Designing a minibinder against a mycothiol-dependent maleylpyruvate isomerase metal-binding domain

An arginine on one of the target's helices, ringed by acidic side chains from the binder, is the most distinctive residue of this site. Other arginines lie nearby, flanking a patch of mostly nonpolar side chains. The target is a mycothiol-dependent maleylpyruvate isomerase metal-binding domain-containing protein from Actinomycetota, and the binder is a 71-residue minibinder. All structures and binding effects described here are computed, not measured in a laboratory.

Target sequence: MTFPEDPDRELRRLHRRAATDMAARMRLPAWEHLSLPLAAPMGHLRVADLLRRVVEANVAFAALLLGQSPPDSPAGSPPELPTGSASVSADPVTEVIESIRTVLTVVRGLDPDQGFSPELRIRFWQRIAELTVLGHDLQQAIGSGAGVDDLLVDRLASVAPDVTVWPNLGAIAIPDDEPVDVTTAVLARHGRPRGRILVPSDNCATGTC

Starting binder sequence: MINLKLSPKAIEALKMILLEKFSGEEFDFKKKDPRYSGFSDSNLKEVAEVFKKIKSDDEMEDLFMSLVSKN

Backbone model:
Amino acid sequence: MTFPEDPDRELRRLHRRAATDMAARMRLPAWEHLSLPLAAPMGHLRVADLLRRVVEANVAFAALLLGQSPPDSPAGSPPELPTGSASVSADPVTEVIESIRTVLTVVRGLDPDQGFSPELRIRFWQRIAELTVLGHDLQQAIGSGAGVDDLLVDRLASVAPDVTVWPNLGAIAIPDDEPVDVTTAVLARHGRPRGRILVPSDNCATGTC
Amino acid sequence: MINLKLSPKAIEALKMILLEKFSGEEFDFKKKDPRYSGFSDSNLKEVAEVFKKIKSDDEMEDLFMSLVSKN
Repeated sequence: MTFPEDPDRELRRLHRRAATDMAARMRLPAWEHLSLPLAAPMGHLRVADLLRRVVEANVAFAALLLGQSPPDSPAGSPPELPTGSASVSADPVTEVIESIRTVLTVVRGLDPDQGFSPELRIRFWQRIAELTVLGHDLQQAIGSGAGVDDLLVDRLASVAPDVTVWPNLGAIAIPDDEPVDVTTAVLARHGRPRGRILVPSDNCATGTC
Repeated sequence: MINLKLSPKAIEALKMILLEKFSGEEFDFKKKDPRYSGFSDSNLKEVAEVFKKIKSDDEMEDLFMSLVSKN
């Protein structure tokens, strides 16, 4: 280990950064964007599905942190805990922001002097990777917004363990003779080609590419 | 959470500057920044005063999330 920062403090910092970056991206979708398809190969999914996944995964992570969920729970199934206020949320953008506030509050409540288990470190990395990659997927679907955060991409490429990101598409092979930047390599690891919505313009769902 | 009484334009500027802070970018209140040309010096002065009150990354996070939650 050559890094000077405490690894668990780094994970908290990176998670905050990835989560707040996703919250900032919630300025971009409008109601008409919710039905836009995600970029290939995820064209069977919509922006609304991406937002729902973000909410579900944040809630599941918060529940894990609060109850230290049984170890036989894969990271895919949120607990079925009833909420008395579930009917209050009216739109998916608000639900995402509220889910981010919830998970950030729970992470802040963790004892800063208690080290993370190896399993919890993997879950932190999985959340960081997923928030980062889904932020890219949102940008590709809407056709606007900044690219992924360079710091997050660098840390995912150099330090993060092998984790899955929803939907799990399997890695895209990159030929050894094709130079790619770090962002392209990270996205390919998670099955995302790095492309734009410029091709062909007849398929632009917004009409304003 | 920091109790704020800001003009609506200053709130808008605060949201933008907080996002830059979470992205790891430094914001210099003394430099002319084209991204913030739509805000008056008074708006940015109000925001600078808010940043003097922030004592931790946790307070900054709380402030940001309260602003995007449309309080």

The ringed arginine is the target's R16. From the binder's third helix, D57, D58 and E61 form salt bridges with it, while D58, E61 and D62 pair with target R108. Further along, binder F64, M65 and V68 cover the nonpolar patch, and S69 hydrogen-bonds to target R101. The binder's first helix contributes F22, against target R16 and T20, and S23, beside target R17. Each step mutates the best design so far and is judged against it.

1. Following D to E at position 57 and S to D at position 66, the complex is predicted to be more stable. The longer E57 keeps the salt bridge to target R16. Binder S66 had no lasting contact, whereas D66 pairs with target R101. That new charge pair is a plausible source of the gain, although the mutations are not tested separately. Both are carried forward.

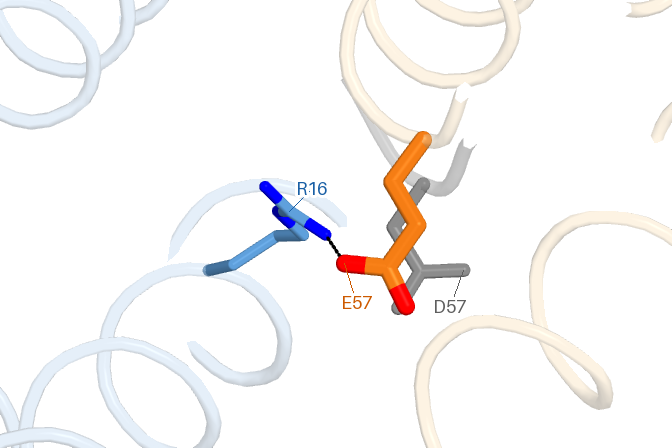
D to E at position 57 beside target R16, with the old side chain gray, the new one orange and target residues blue. In every panel, a dashed line is a polar contact in that particular model; the text follows the consensus of the predictions, so the two can differ.

2. The variant with L to I at position 19 and M to Q at position 65 is predicted to bind far less tightly. No reliable bound arrangement emerges. Binder L19 rested on target A24, and M65 lay among target A23, I97, I100, R101 and L104. A polar amide probably suits that greasy hollow poorly, though the branched isoleucine may also contribute. Neither mutation is kept.

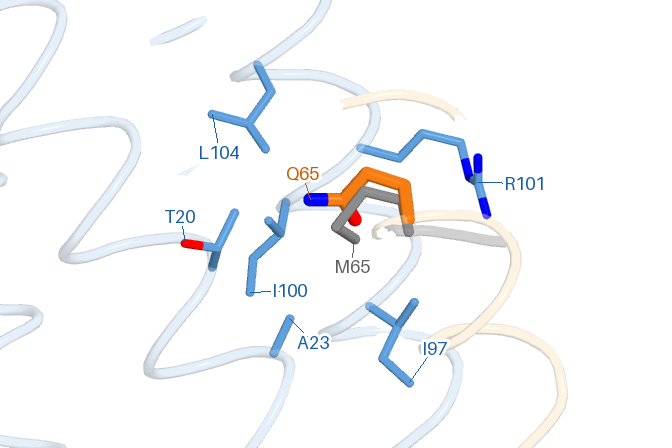
M to Q at position 65, overlaid on the earlier pose, with target A23, I97, I100, R101 and L104.

3. With E to F at position 57, E to K at 61, F to W at 64 and M to L at 65, the modelled binder holds the target much less firmly. Its placement becomes uncertain. Lysine would bring positive charge to where E61 paired with target R16 and R108, and F57 gives up a salt bridge to R16. The other mutations reshape the binder's nonpolar face. Any of these could be responsible, and all are discarded.

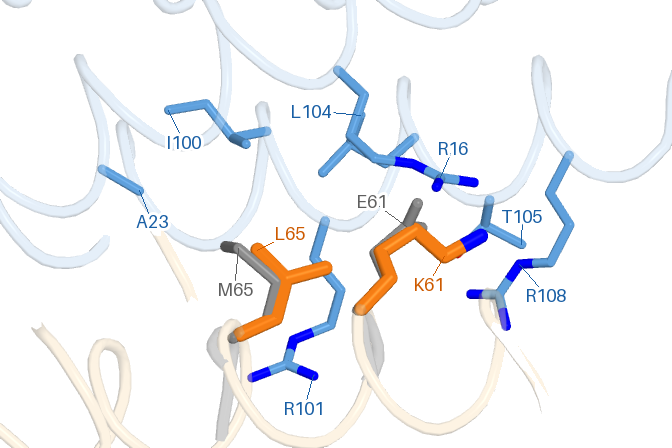
M to L at position 65 and E to K at 61, overlaid on the earlier pose, near target R16, I100, L104 and R108.

4. Once F to W at position 22, E to I at 57 and E to A at 61 are introduced, the predicted interaction weakens sharply. The model cannot settle on a complex. All three positions touched target R16, so the arginine loses acidic partners just as the neighboring ring grows bulkier. The combination may be too disruptive, and it is dropped.

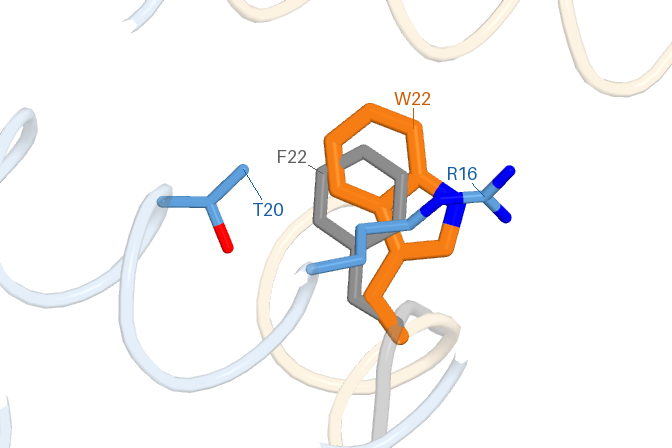
F to W at position 22, overlaid on the earlier pose, with target R16 and T20.

5. Together, S to F at position 23, E to A at 61, D to E at 66 and S to E at 69 seem to diminish predicted affinity greatly. Again there is no trustworthy pose. Phenylalanine lacks the hydroxyl that binder S23 offered target R17, and alanine cannot bridge target R16 and R108. Positions 66 and 69 both faced target R101, where two glutamates might crowd each other. The step 1 design stands.

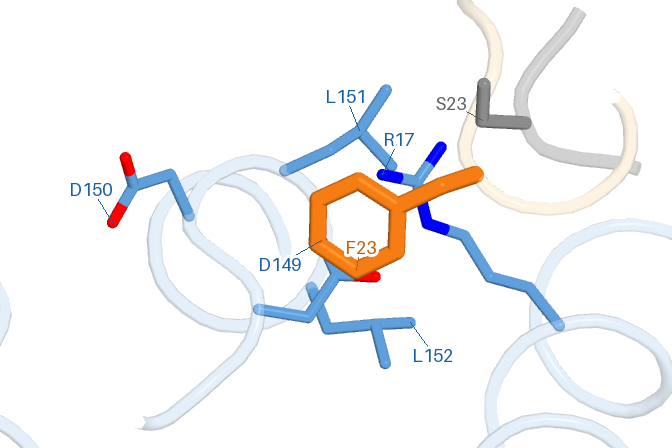
S to F at position 23, overlaid on the earlier pose, near target R17 and D149.

6. Following E to V at both positions 57 and 61, the computed complex is about equally stable. Both valines lie against target R16, whose long side chain offers nonpolar surface as well as charge. The glutamates' salt bridges disappear, as do binder F22's contact with R16, S23's backbone hydrogen bond to target R17 and M65's contact with target L104. These salt bridges thus appear replaceable, so their loss alone is unlikely to explain steps 3 to 5. With no gain, the glutamates stay.

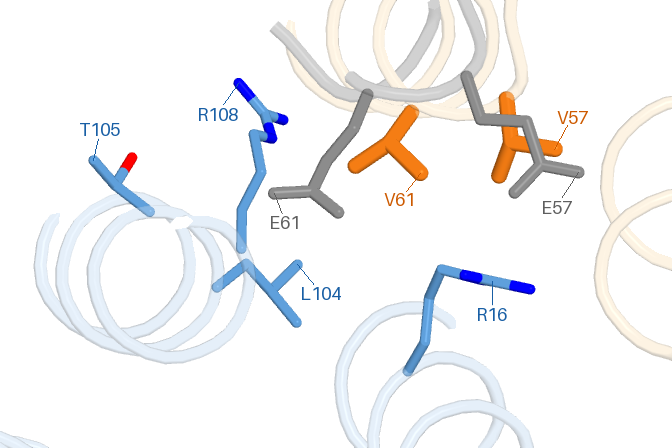
E to V at positions 57 and 61, with target R16, L104 and R108.

7. The variant with L to F at position 19 and F to V at 64 is predicted to bind about as tightly as the best design so far. Binder F19 reaches target R27 as well as A24, and the smaller V64 still touches target T20 and A24. The binder shifts, with E57 leaving target R16 for R13 and R17, and F22 leaving R16 and meeting target D21. Gains and losses may cancel, and the pair is not adopted.

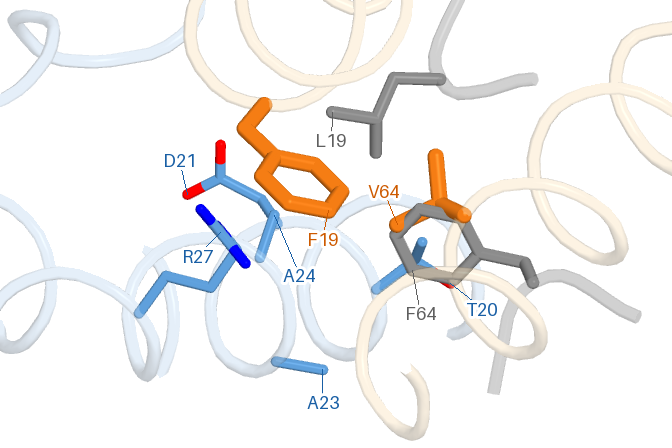
F to V at position 64 and L to F at 19, with target T20, A24 and R27.

8. With E to F at position 57, E to A at 61 and D to N at 66, the binder is expected to hold the target far less firmly. No dependable pose is found. The mutations remove charges that faced target R16, R108 and R101. Unlike step 6, this also neutralizes position 66, and F57 and A61 may fit less well than valines. None is retained.

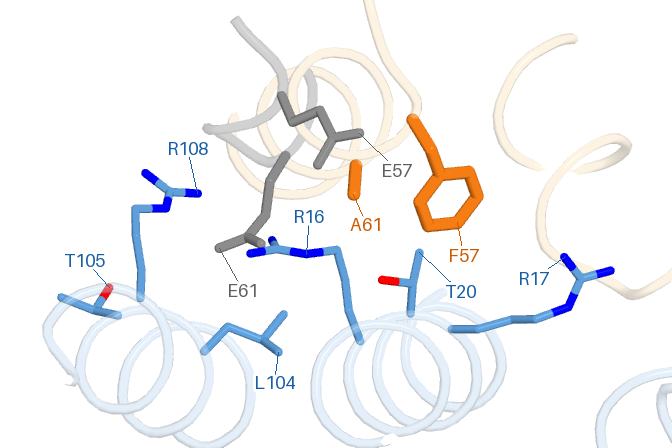
E to A at position 61 and E to F at 57, overlaid on the earlier pose, near target R16 and R108.

9. Once K to I at position 15, L to F at 19 and S to N at 23 are introduced, the predicted interaction strengthens greatly. Binder K15 had no stable contact, but I15 lies against target R27, which binder V68 now touches too. The F19 ring sits on target T20 and D21, and N23 leans on target R17 without the serine's hydrogen bonds. Replacing a positive charge near R27 with a nonpolar group plausibly helps. F19 brought no net gain in step 7, so its value may depend on its neighbors. All three mutations are carried forward.

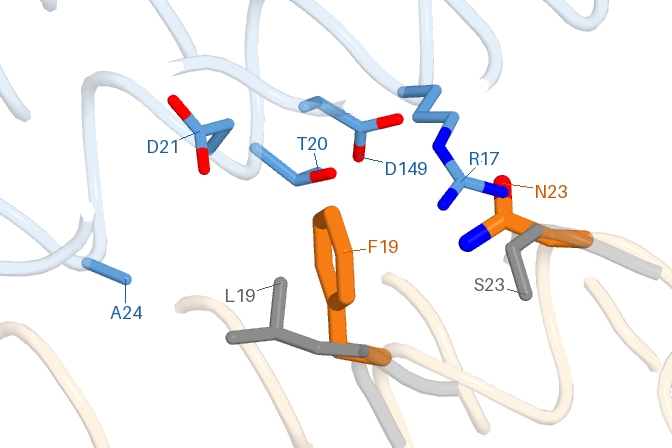
L to F at position 19 and S to N at 23, with target R17, T20, D21 and A24.

10. Changing F to E at position 19 and D to E at 66 seems to diminish predicted affinity. Binder E19 replaces the ring's packing with a negative charge close to target D21, which probably repels it. Meanwhile E66 only grazes target R101, where the shorter aspartate made a salt bridge. Both mutations are set aside.

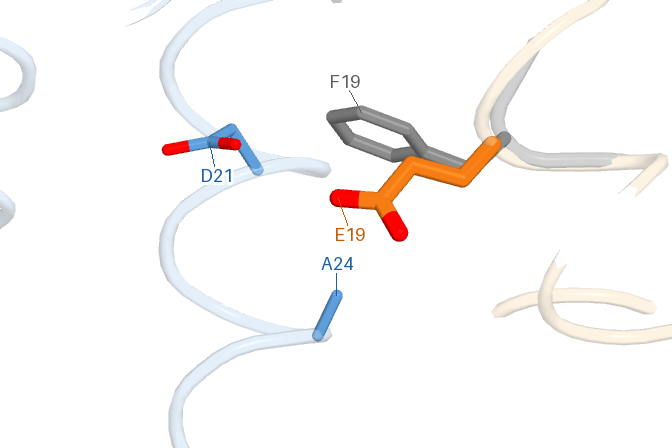
F to E at position 19, with the old binder overlaid on the new pose, near target D21 and A24.

11. Following I to D at position 15 and M to L at 65, the modelled complex is much less stable. Binder D15 forms a salt bridge with target R27, and D62 gains one with target R101. However, L65 touches only target I97 and R101, giving up methionine's contacts with A23, I100 and L104 and its backbone hydrogen bond to R101. The new charge pairs apparently cannot repay the lost packing. The step 9 design stands.

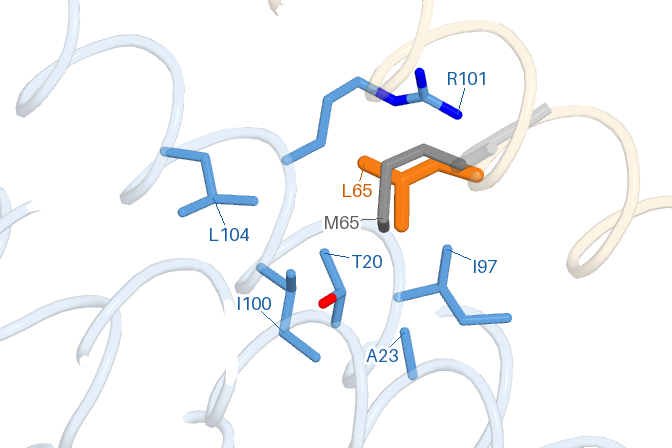
M to L at position 65, among target A23, I97, I100, R101 and L104.

12. The variant with M to T at position 16 and E to Y at 20 is predicted to bind more tightly. Neither original side chain, both on the first helix, engaged the target steadily. Binder T16 now touches target T206, in a loop near the chain's end, and hydrogen-bonds to its backbone, while Y20 just brushes target R17 and G207. Binder N23 also gains a hydrogen bond to R17's backbone, and E25 a salt bridge to R17. The broader interface may explain the gain, and both mutations are kept.

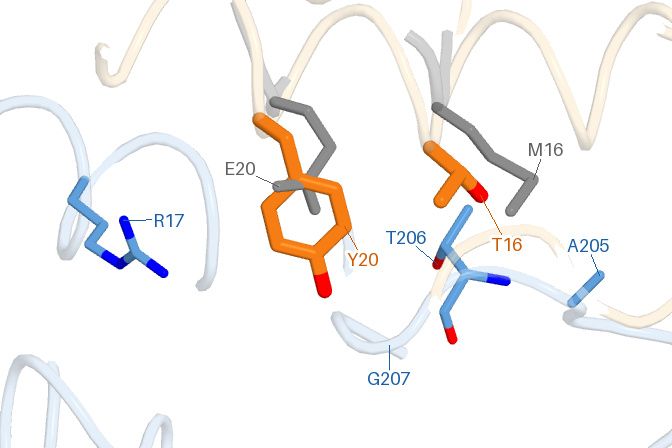
M to T at position 16 and E to Y at 20, with target R17, A205, T206 and G207.

13. With E to S at position 12, K to A at 21, F to S at 22 and I to L at 54, the binder is predicted to hold the target more firmly. Binder S12 trades a salt bridge with target R27 for a hydrogen bond. S22 keeps the backbone hydrogen bond to target R16 but loses the ring's packing, and E25 lets go of target R17. Positions 21 and 54 make no persistent contact before or after. The contacts do not explain the improvement, but all four mutations are carried forward.

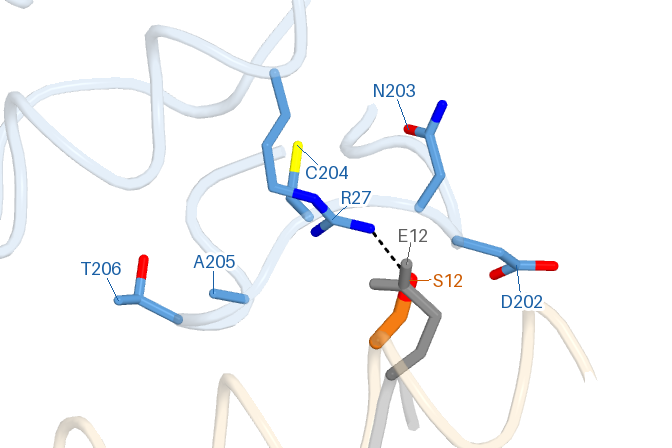
E to S at position 12, with target R27 and the stretch from D202 to T206.

14. Once S to E at position 22, D to E at 58 and S to W at 69 are introduced, the computed interaction weakens drastically. No credible pose remains. Binder S22 bonded to target R16 through the backbone, D58 bridged target R16 and R108, and S69 only skimmed target I97 and R101. Every replacement is larger, so crowding is a possible cause. All are rejected.

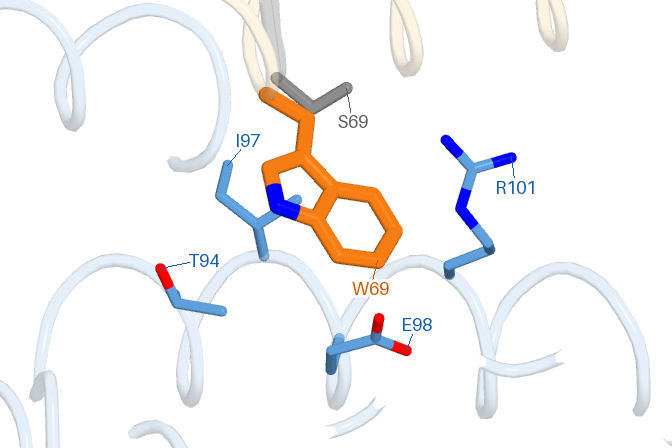
S to W at position 69, overlaid on the earlier pose, near target I97 and R101.

15. Together, I to V at position 15, S to G at 22, E to P at 57 and V to G at 68 seem to diminish predicted affinity severely. The binder cannot be placed with confidence. Position 15 shrinks beside target R27, and G68 loses the side chain that covered target A23, R27 and I97. Glycine and proline also tend to destabilize helices, here including positions that met target R16. The step 13 design stands.

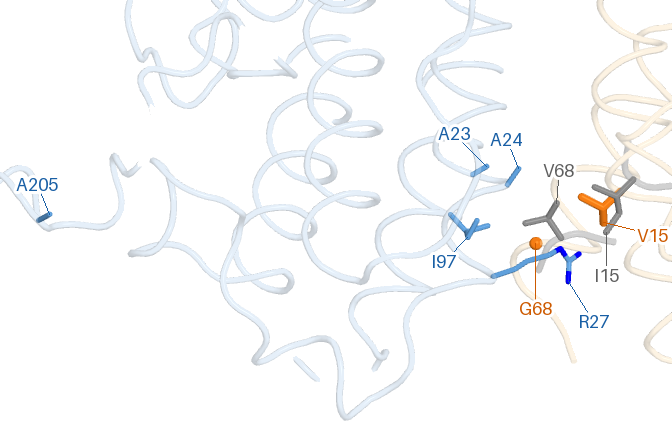
V to G at position 68 and I to V at 15, overlaid on the earlier pose, with target A23, R27 and I97.

16. Following S to T at position 12, T to S at 16 and D to T at 58, the complex is predicted to be less stable. Binder T12 loses the hydrogen bond to target R27, and S16 loses threonine's contact with target A205. T58 still touches target R108 but cannot form salt bridges with it or R16. New bonds from binder N23 to target T20 and from E25 to target R17 apparently do not compensate, and the mutations are dropped.

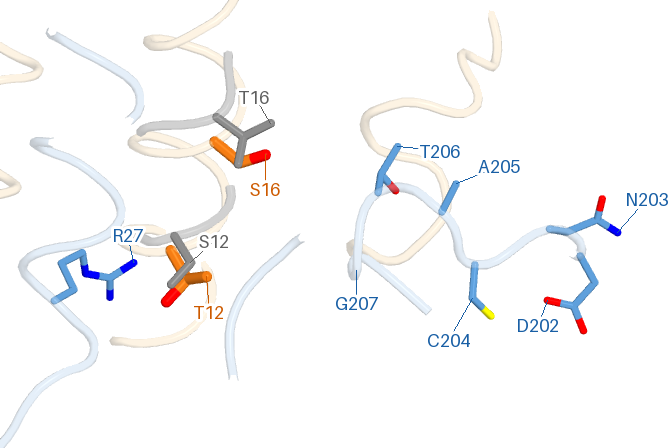
T to S at position 16 and S to T at 12, with target R27, A205 and T206.

The best design overall comes from step 13. It combines the mutations of steps 1, 9, 12 and 13, has a confidently modelled interface, and is predicted to bind far better than the start.

Final binder sequence: MINLKLSPKAISALITILFYASNGEEFDFKKKDPRYSGFSDSNLKEVAEVFKKLKSEDEMEDLFMDLVSKN

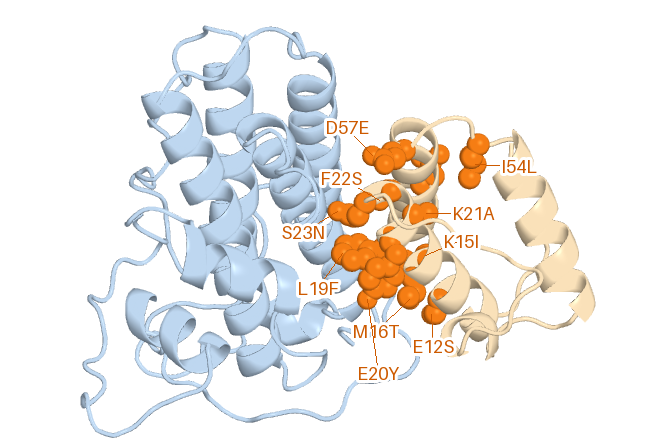
The whole final complex, with the target pale blue, the binder pale orange and side chains that differ from the start as orange spheres.

For this target, the predictions favor a nonpolar center edged with acidic side chains. On the binder's third helix, M65 fills the hollow around target A23, I97 and I100, flanked by F64 and V68. Aspartates at 58 and 62 face target R108, and another at 66 faces R101. Glutamates at 57 and 61 suit target R16, although a pair of valines does about as well. On the first helix, the predictions favor nonpolar I15 against target R27, aromatic F19 over T20 and D21, and compact polar residues at 12, 16, 22 and 23.

They disfavor negative charge beside target D21, replacing M65, trading packing for salt bridges, and glycine or proline in the contacting helices. Because the mutations come in groups, these preferences are inferences about combinations, and none is established for a single residue.